# Substitutions in a nanobody against a probable glycine cleavage system H protein

A surface that mixes charged side chains, exposed backbone and small nonpolar patches poses a chemical problem: a binder has to cover the nonpolar parts while compensating the polar groups for the water they lose. The target here, a probable glycine cleavage system H protein from the Asgard group, presented such a surface to a nanobody. All structures and effects on binding described below came from computational prediction, not from laboratory measurement.

Target sequence: MVKVQKDTELYDVPDDLLYVQFIGTVGHVWVRLENGKARVGITDYGQKQLKEIVYVEVPSTGSEVEMLVFEGENPKSKPIGTIESQKTSIELFSPISGKIEEINDEIEDNPSIINQDPYDDGWIALIDPSNLENEKEKLWTAEKYAQELENL

Starting nanobody: QVQLVESGGGLVQAGDSLRLSCAASGLTISAFPMGWFRQAPGREREFVASISGIRGRTYGTDSVKGRFAISRDNAKNTMYLQMNSLKPEDTAVYYCAAGGWGFEVDDYQYWGQGTQVTVSS

Structure prediction before any mutation:
């Protein structure tokens, strides 16, 4: 477990996960590789910045998704959903290209589970990757993600 | 390079309306939360309103609720603040900001230069 201290807050960054690049509020998505599939969710930093999450629009099972990439400061990939809190609304982006195989059914009725347990029960989607070997190389380690958080 | 440029400020009388504009370049405003903040002389910069998400969900501080409306035109890459029923208490420099997580000044990554709004009684 990598930990990042910012101001009065401590953020957990599990060292057994991969992380998509972020710029500002865009990104902050973790990946757990499971038997050739990719489980994804929002990082501890992301959920703490949002505060209480009240609504999540998730993609449909079977949807095609694209890995988040940037051109300059701007995301070029389409978002796969929306996360709304009491204070803001952000887009959810996929950290990997593929097809949505499963969605966490608990999110619709209890979106605050993402706040409570972002890396386990708070997972959002399971993706069947279409380009795993190439895209895996572009994902960040826990140390790189933590370093970029400290630069914020 | 990200640039935010406010316009539309001026001197008006209580009860009047103004529309502020924030033109963005180098940043796609629909991809990031966008907000308006204001700073009266001798006071700290405070949150006014924000718009975020692909659906353009809006948030506003209680003191302007029902009087100010935030909006955006994604084709023009421009955010607006429609200010109605202006009061002398609304006198401030108004700033647009981008890339924040909510209501806090410290949350926002990009800032404009500000535009003065003065409301005389």
């Amino acid at each position: 477990m990598v930990k990042v201290q910012k101001d009065t807050e401590l953020y957990d960054v599990p060292d057994d996960l991969l992380y998509v690049q972020f710029i500002g509020t865009v990104g902050h998505v973790w990946v757990r590789l499971e038997n050739g599939k990719a489980r994804v969710g929002i990082t501890d930093y992301g959920q703490k910045q949002l505060k209480e999450i009240v609504y999540v629009e998730v993609p449909s099972t079977g949807s095609e998704v694209e890995m988040l990439v940037f051109e300059g400061e701007n995301p070029k990939s389409k978002p796969i959903g929306t996360i709304e809190s009491q204070k803001t609304s952000i887009e959810l982006f996929s950290p990997i290209s593929g097809k949505i195989e499963e969605i966490n059914d608990e999110i619709e009725d209890n979106p605050s589970i993402i706040n409570q347990d972002p890396y386990d029960d708070g997972w959002i989607a399971l993706i069947d990757p279409s380009n795993l070997e190439n895209e895996k190389e572009k994902l960040w380690t826990a140390e790189k993600y933590a370093q970029e958080l400290e630069n914020l | 390079q990200v640039q935010l440029v406010e316009s539309g400020g001026g001197l008006v009388q209580a009860g009047d309306s103004l529309r502020l504009s924030c033109a963005a370049s180098g940043l796609t405003i629909s991809a990031f939360p966008m907000g308006w903040f204001r700073q009266a002389p001798g006071r700290e910069r405070e949150f006014v309103a924000s718009i975020s998400g692909i659906r353009g969900r809006t948030y506003g501080t209680d003191s302007v609720k029902g009087r100010f409306a935030i909006s955006r035109d994604n084709a023009k890459n421009t955010m607006y603040l429609q200010m109605n029923s202006l009061k002398p208490e609304d006198t401030a420099v108004y700033y647009c900001a981008a890339g924040g997580w909510g209501f806090e000044v410290d949350d926002y990554q990009y800032w404009g230069q500000g535009t003065q709004v003065t409301v005389s009684s």

Residues are numbered sequentially along each chain, not by an antibody scheme. Every substitution was made in the nanobody, and each candidate was compared with the working design, the best one up to that point.

## R57I

R57I, in CDR2, was predicted to bind far worse and was dropped. Arg57 had packed against target Glu84 and formed a salt bridge with it. Isoleucine kept the packing but could not pair with the charge, a likely cause of the decline. Binder Ser52 also lost its hydrogen bond to the target backbone.

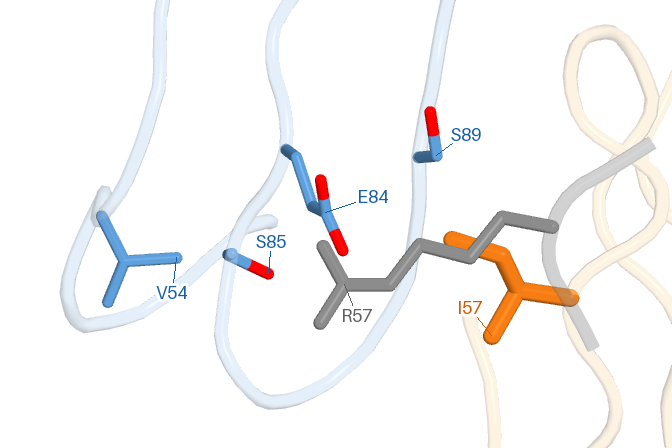
R57I near target Glu84, Ser85 and Ser89, with the old side chain gray, the new one orange and target residues blue. Throughout, dashed lines are the polar contacts of just the one model drawn; a bond that most other predictions lack is treated as absent in the text.

## F32L

The predicted effect of F32L, in CDR1, was strongly negative, so it was discarded. Phe32 had rested on target Val26 and Pro75, and with leucine no reliable binding arrangement emerged. Leucine is also nonpolar, which suggested that the ring's size or flat shape mattered.

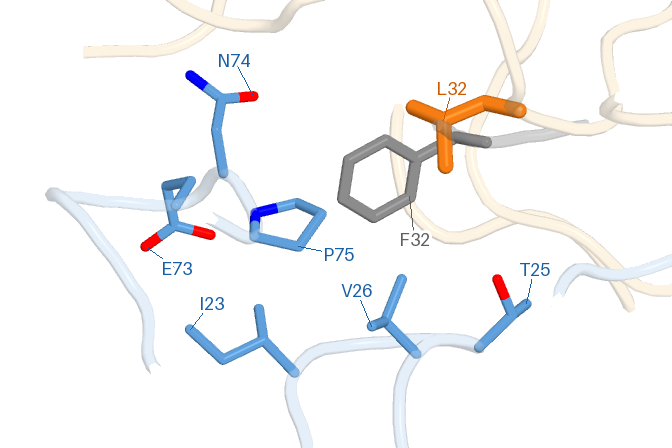
F32L beside target Val26 and Pro75.

## W101L

W101L, in CDR3, was expected to hurt binding badly and was rejected. Trp101 had spanned target Thr25, His28, Gln49, Leu50 and Ile90. The leucine candidate could not be placed with confidence, plausibly because so small a side chain could not cover that broad patch.

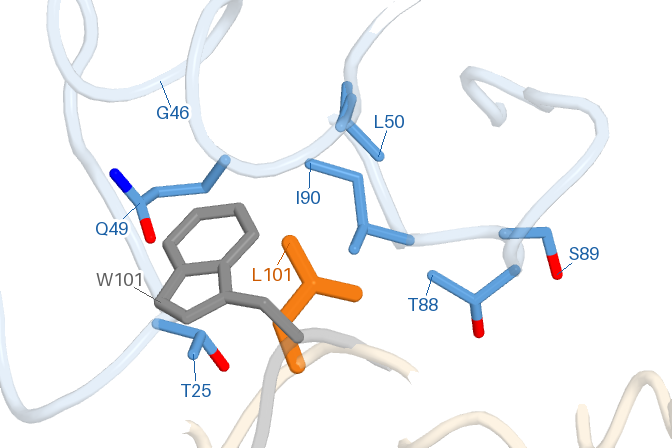
W101L among target Thr25, Gln49, Leu50 and Ile90.

## G53D and I54L

Together, G53D and I54L in CDR2 were predicted to be very damaging, and neither was kept. Gly53 had made a backbone-to-backbone hydrogen bond with target Ser89. Asp53 instead touched target Ile90 and bonded to the backbone of Glu91, bringing like charges close together. Leu54 still packed on Glu91 but lacked the backbone hydrogen bond of Ile54. Repulsion and disturbed backbone pairing may both have contributed.

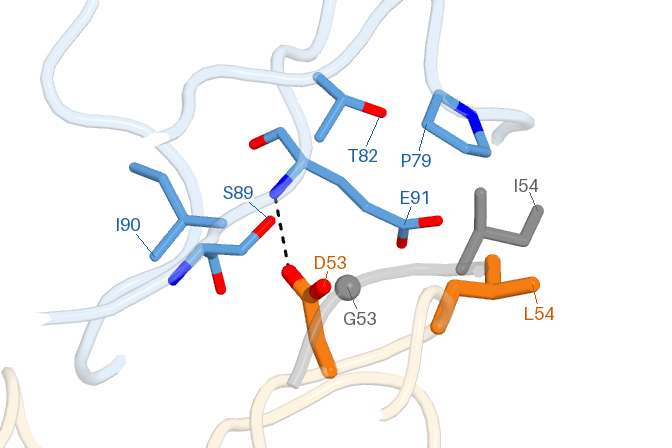
G53D and I54L beside target Ser89, Ile90 and Glu91.

## L27A and F32I

The CDR1 pair L27A and F32I was predicted to bind much worse and was set aside. Leu27 had only grazed target Glu73 and Asn74, whereas Phe32 had covered Val26 and Pro75. No dependable complex was obtained. Losing the ring again was a plausible cause, although Ala27 could have shared the blame.

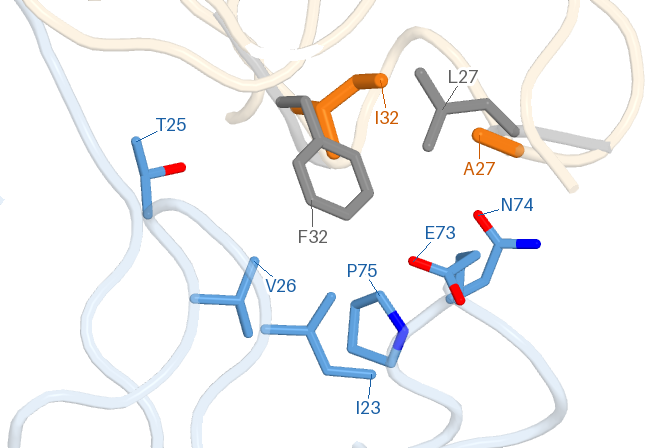
L27A and F32I, laid onto the earlier design's pose, near target Val26, Glu73, Asn74 and Pro75.

## G99N

For G99N, in CDR3, the predicted effect was sharply negative, and glycine stayed. Gly99 had scarcely reached target Thr25, while asparagine packed on Gly24 and hydrogen-bonded to both the side chain and backbone of Thr25. Binder Ser52 lost a hydrogen bond, but the contacts did not really explain the result. Perhaps the loop needed glycine's conformational freedom.

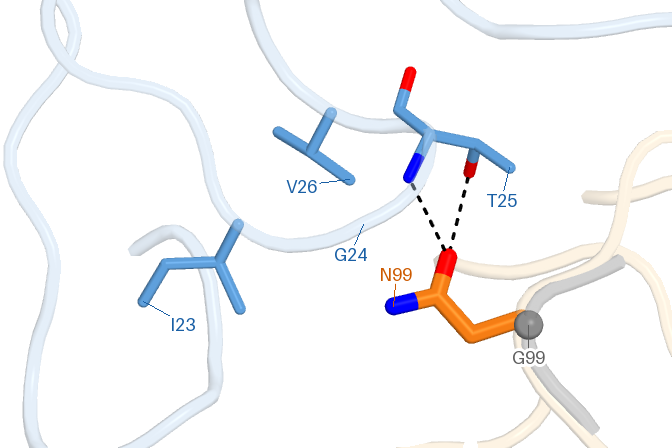
G99N next to target Gly24 and Thr25.

## I54R and R57Y

Combining I54R and R57Y in CDR2 was expected to hurt greatly, and the pair was abandoned. Ile54 had engaged target Glu91, and Arg57 had paired with Glu84. Although arginine near a glutamate might look attractive, the candidate had no credible placement, and the two effects could not be separated.

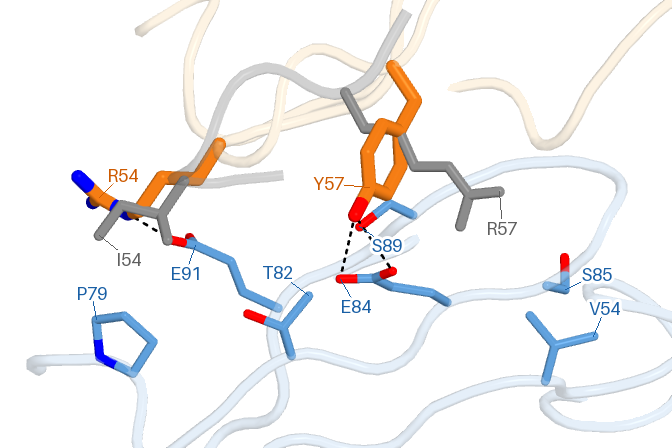
I54R and R57Y near target Glu84 and Glu91.

## P33Y and G100T

With P33Y in CDR1 and G100T in CDR3, the nanobody was predicted to bind far worse, so the starting design remained in place. Pro33 had packed on target Thr25, which Gly100 brushed. How the candidate would sit was left uncertain. Both substitutions added bulk near the same threonine, so crowding was one possibility.

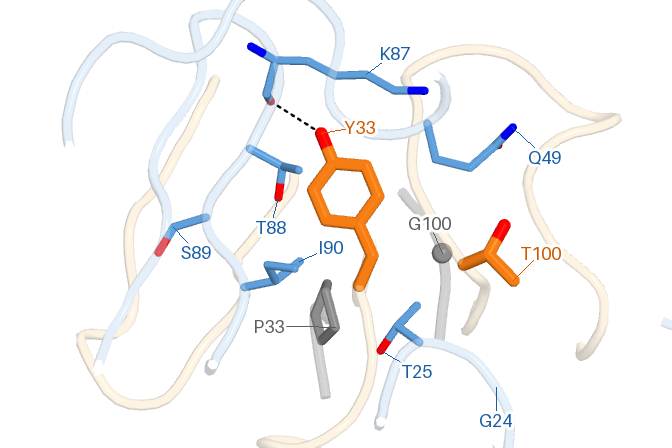
P33Y and G100T around target Thr25.

## S52A

S52A, in CDR2, was predicted to be advantageous and gave the new working design. Ser52 had hydrogen-bonded to target Thr88 and the backbone of Ser89; alanine kept only the packing on Ser89. The lost bonds did not explain a gain, but a partly buried hydroxyl can cost more in shed water than its bonds repay.

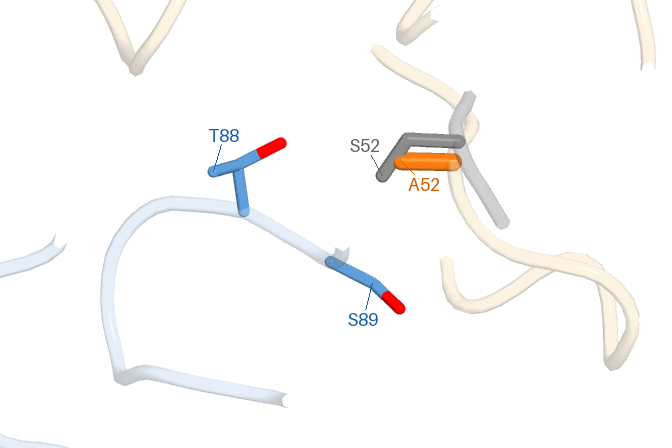
S52A against target Thr88 and Ser89.

## R57Y and Y59N

The predicted effect of R57Y with Y59N, both in CDR2, was negative, and they were not retained. Tyr57 bonded to the backbone of target Ser85 and Gln86 and packed on Thr88 and Ser89, but gave up the Glu84 salt bridge. Tyr59 had lain along target Gln86, Lys87 and Thr88 with backbone hydrogen bonds, whereas Asn59 only bonded to the Lys87 backbone. The new contacts apparently did not make up for the lost charge pair and packing.

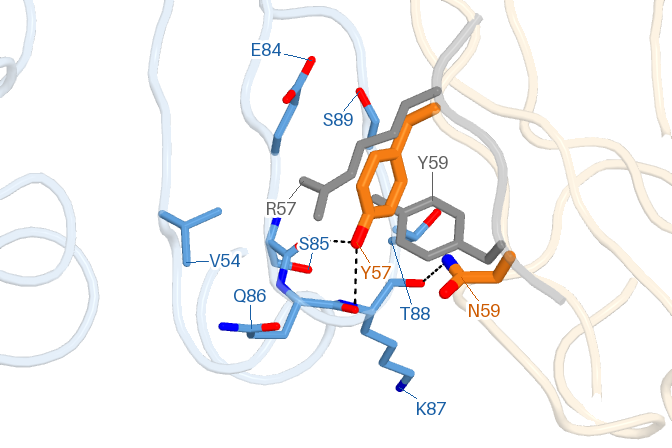
R57Y and Y59N along target Glu84 to Ser89.

## L27D and G53R

L27D in CDR1 with G53R in CDR2 was predicted to be highly damaging and went no further. Leu27 had been in marginal contact with target Asn74, and Gly53 with Ser89 and Glu91. The candidate found no convincing position on the target. Either residue might have been supporting its loop's shape despite making little contact.

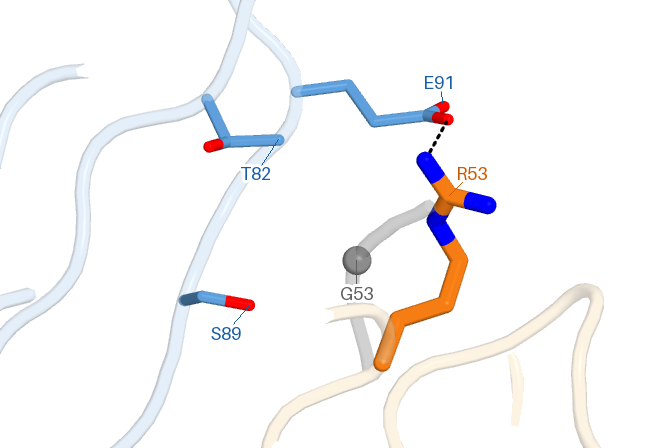
G53R near target Ser89 and Glu91.

## A31V and F32Y

A31V and F32Y, in CDR1, were expected to help, and both joined S52A in the working design. Val31 kept alanine's contact with target Pro75 and also reached Phe93. Tyr32 still packed on target Val26, though no longer on Pro75, and hydrogen-bonded to the backbone of Ile23 and Glu73. Nearby, binder Thr28 gained a hydrogen bond to target Asn74 while Gly26 lost one. Keeping the ring and adding a hydroxyl probably suited this partly polar patch, but valine may have contributed too.

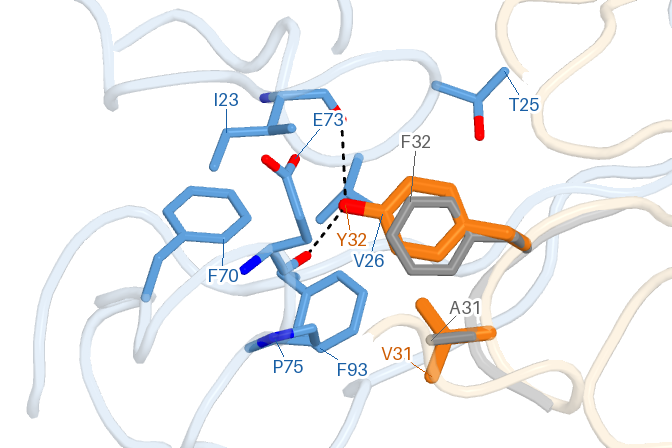
A31V and F32Y among target Ile23, Val26, Glu73, Pro75 and Phe93.

## T28H and D107E

The candidate carrying T28H in CDR1 and D107E in CDR3 was predicted to bind better and became the working design. Binder His28 preserved the backbone hydrogen bond to target Asn74 and replaced threonine's side-chain bond with packing. Asp107, paired with target Lys87 at the start, by now hardly reached it. The longer Glu107 restored that salt bridge, a plausible but not isolated source of the gain.

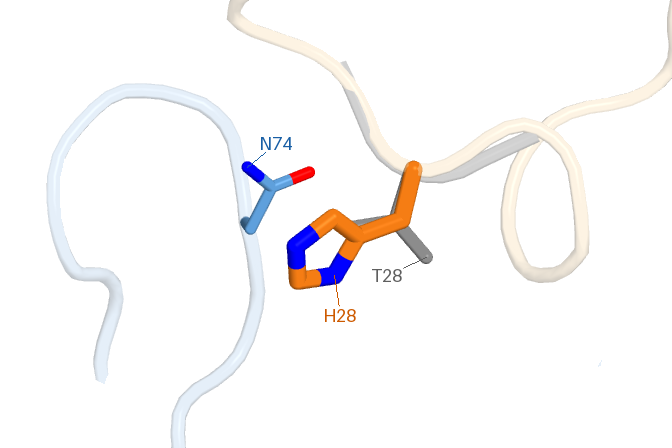
T28H beside target Asn74.

## W101Y and F103I

In CDR3, W101Y with F103I had a strongly negative predicted effect and was discarded. Tyr101 retained target Thr25, Gln49 and Ile90 and added a backbone hydrogen bond to Lys87, but lost His28 and Leu50. Phe103 had packed on target Lys87, whereas isoleucine made no lasting contact. Reduced aromatic coverage was the likely cost.

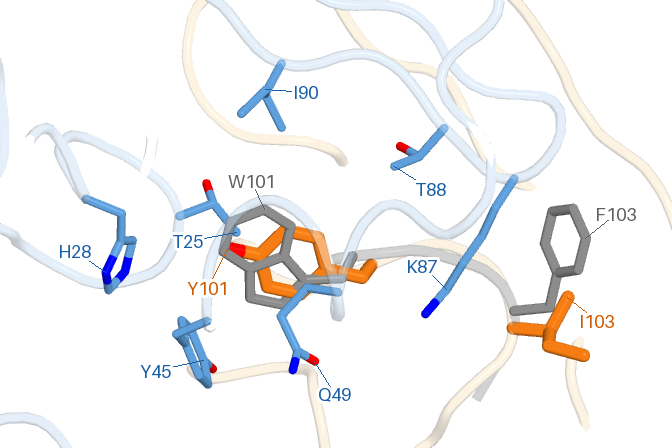
W101Y and F103I near target Thr25, His28, Gln49, Lys87 and Ile90.

## P33I and F103P

P33I in CDR1 and F103P in CDR3 were expected to hurt considerably and were rejected. Ile33 added target Thr88 to the Thr25 contact, while Pro103 lost most of the packing on Lys87. The nanobody shifted: its His28 moved its backbone bond from target Asn74 to Glu73, and its Tyr32 lost the bond to Ile23. These local changes thus seemed to unsettle contacts farther away.

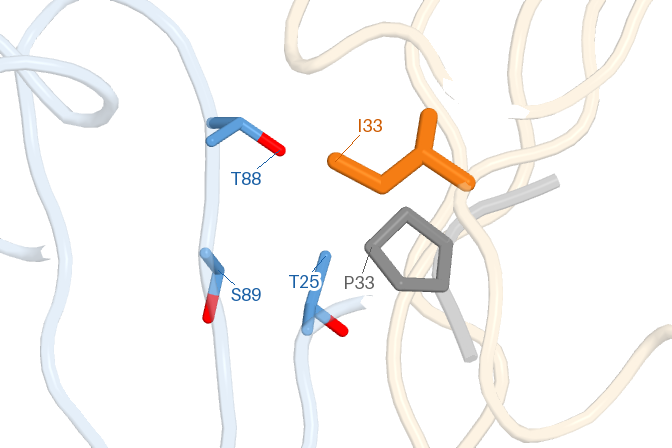
P33I near target Thr25 and Thr88.

## G26Y and G100S

G26Y in CDR1 with G100S in CDR3 was predicted to bind much worse, leaving the working design unchanged. Tyr26 kept glycine's backbone hydrogen bond to target Asn74, and Ser100, like Gly100, only skimmed Thr25 and Thr88. The contacts offered no explanation, though either glycine may have permitted a backbone shape that other residues adopt poorly.

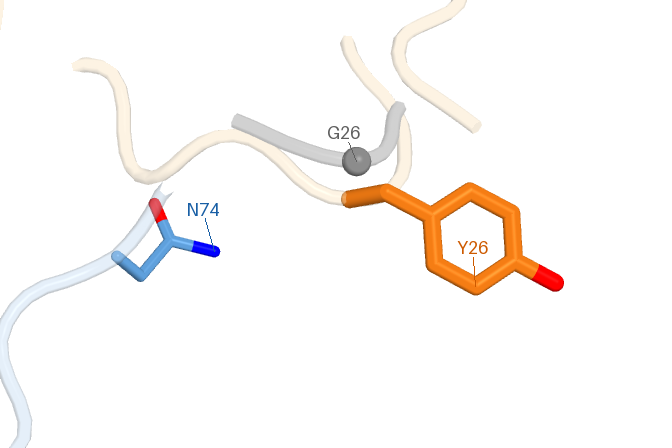
G26Y beside target Asn74.

## The resulting design

The best design carried T28H, A31V, F32Y, S52A and D107E. It was predicted to bind far better than the starting nanobody, with a confidently modelled interface.

Final nanobody: QVQLVESGGGLVQAGDSLRLSCAASGLHISVYPMGWFRQAPGREREFVASIAGIRGRTYGTDSVKGRFAISRDNAKNTMYLQMNSLKPEDTAVYYCAAGGWGFEVDEYQYWGQGTQVTVSS

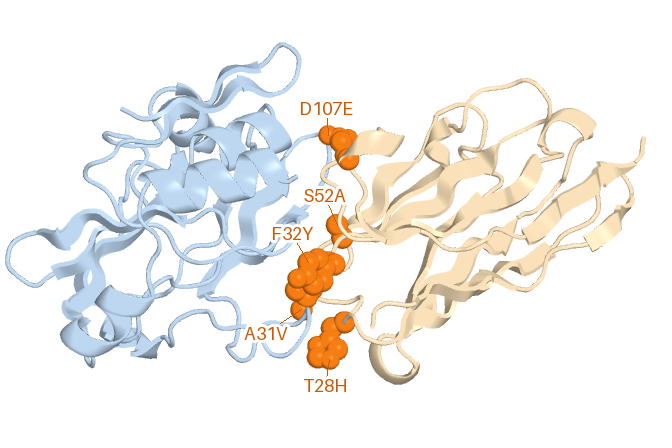
The whole final complex, with the target pale blue, the binder pale orange and side chains that differ from the start as orange spheres.

## What the predictions favored at this site

The predictions favored aromatic side chains at the main packing sites: binder Trp101 over the patch around target Leu50 and Ile90, and Tyr32 against target Val26, with nearby backbone to hydrogen-bond. Binder Tyr59 and Phe103 covered target Lys87, although neither was changed alone.

Complementary charge was also favored. Binder Arg57 paired with target Glu84, joined in the final model by Arg55, and binder Glu107 reached target Lys87. Against target Ser89, a small nonpolar Ala52 was preferred to serine. The final model also placed binder Val31 on target Pro75, His28 on Asn74 and Ile54 on Pro79 and Glu91.

The predictions argued against shrinking the aromatic residues, removing the charge at binder position 57 or replacing Gly99. Evidence from paired substitutions also counselled against acid near target Glu91, and for keeping binder Gly26, Pro33, Gly53 and Gly100. Extra hydrogen bonds alone were a poor guide to predicted binding.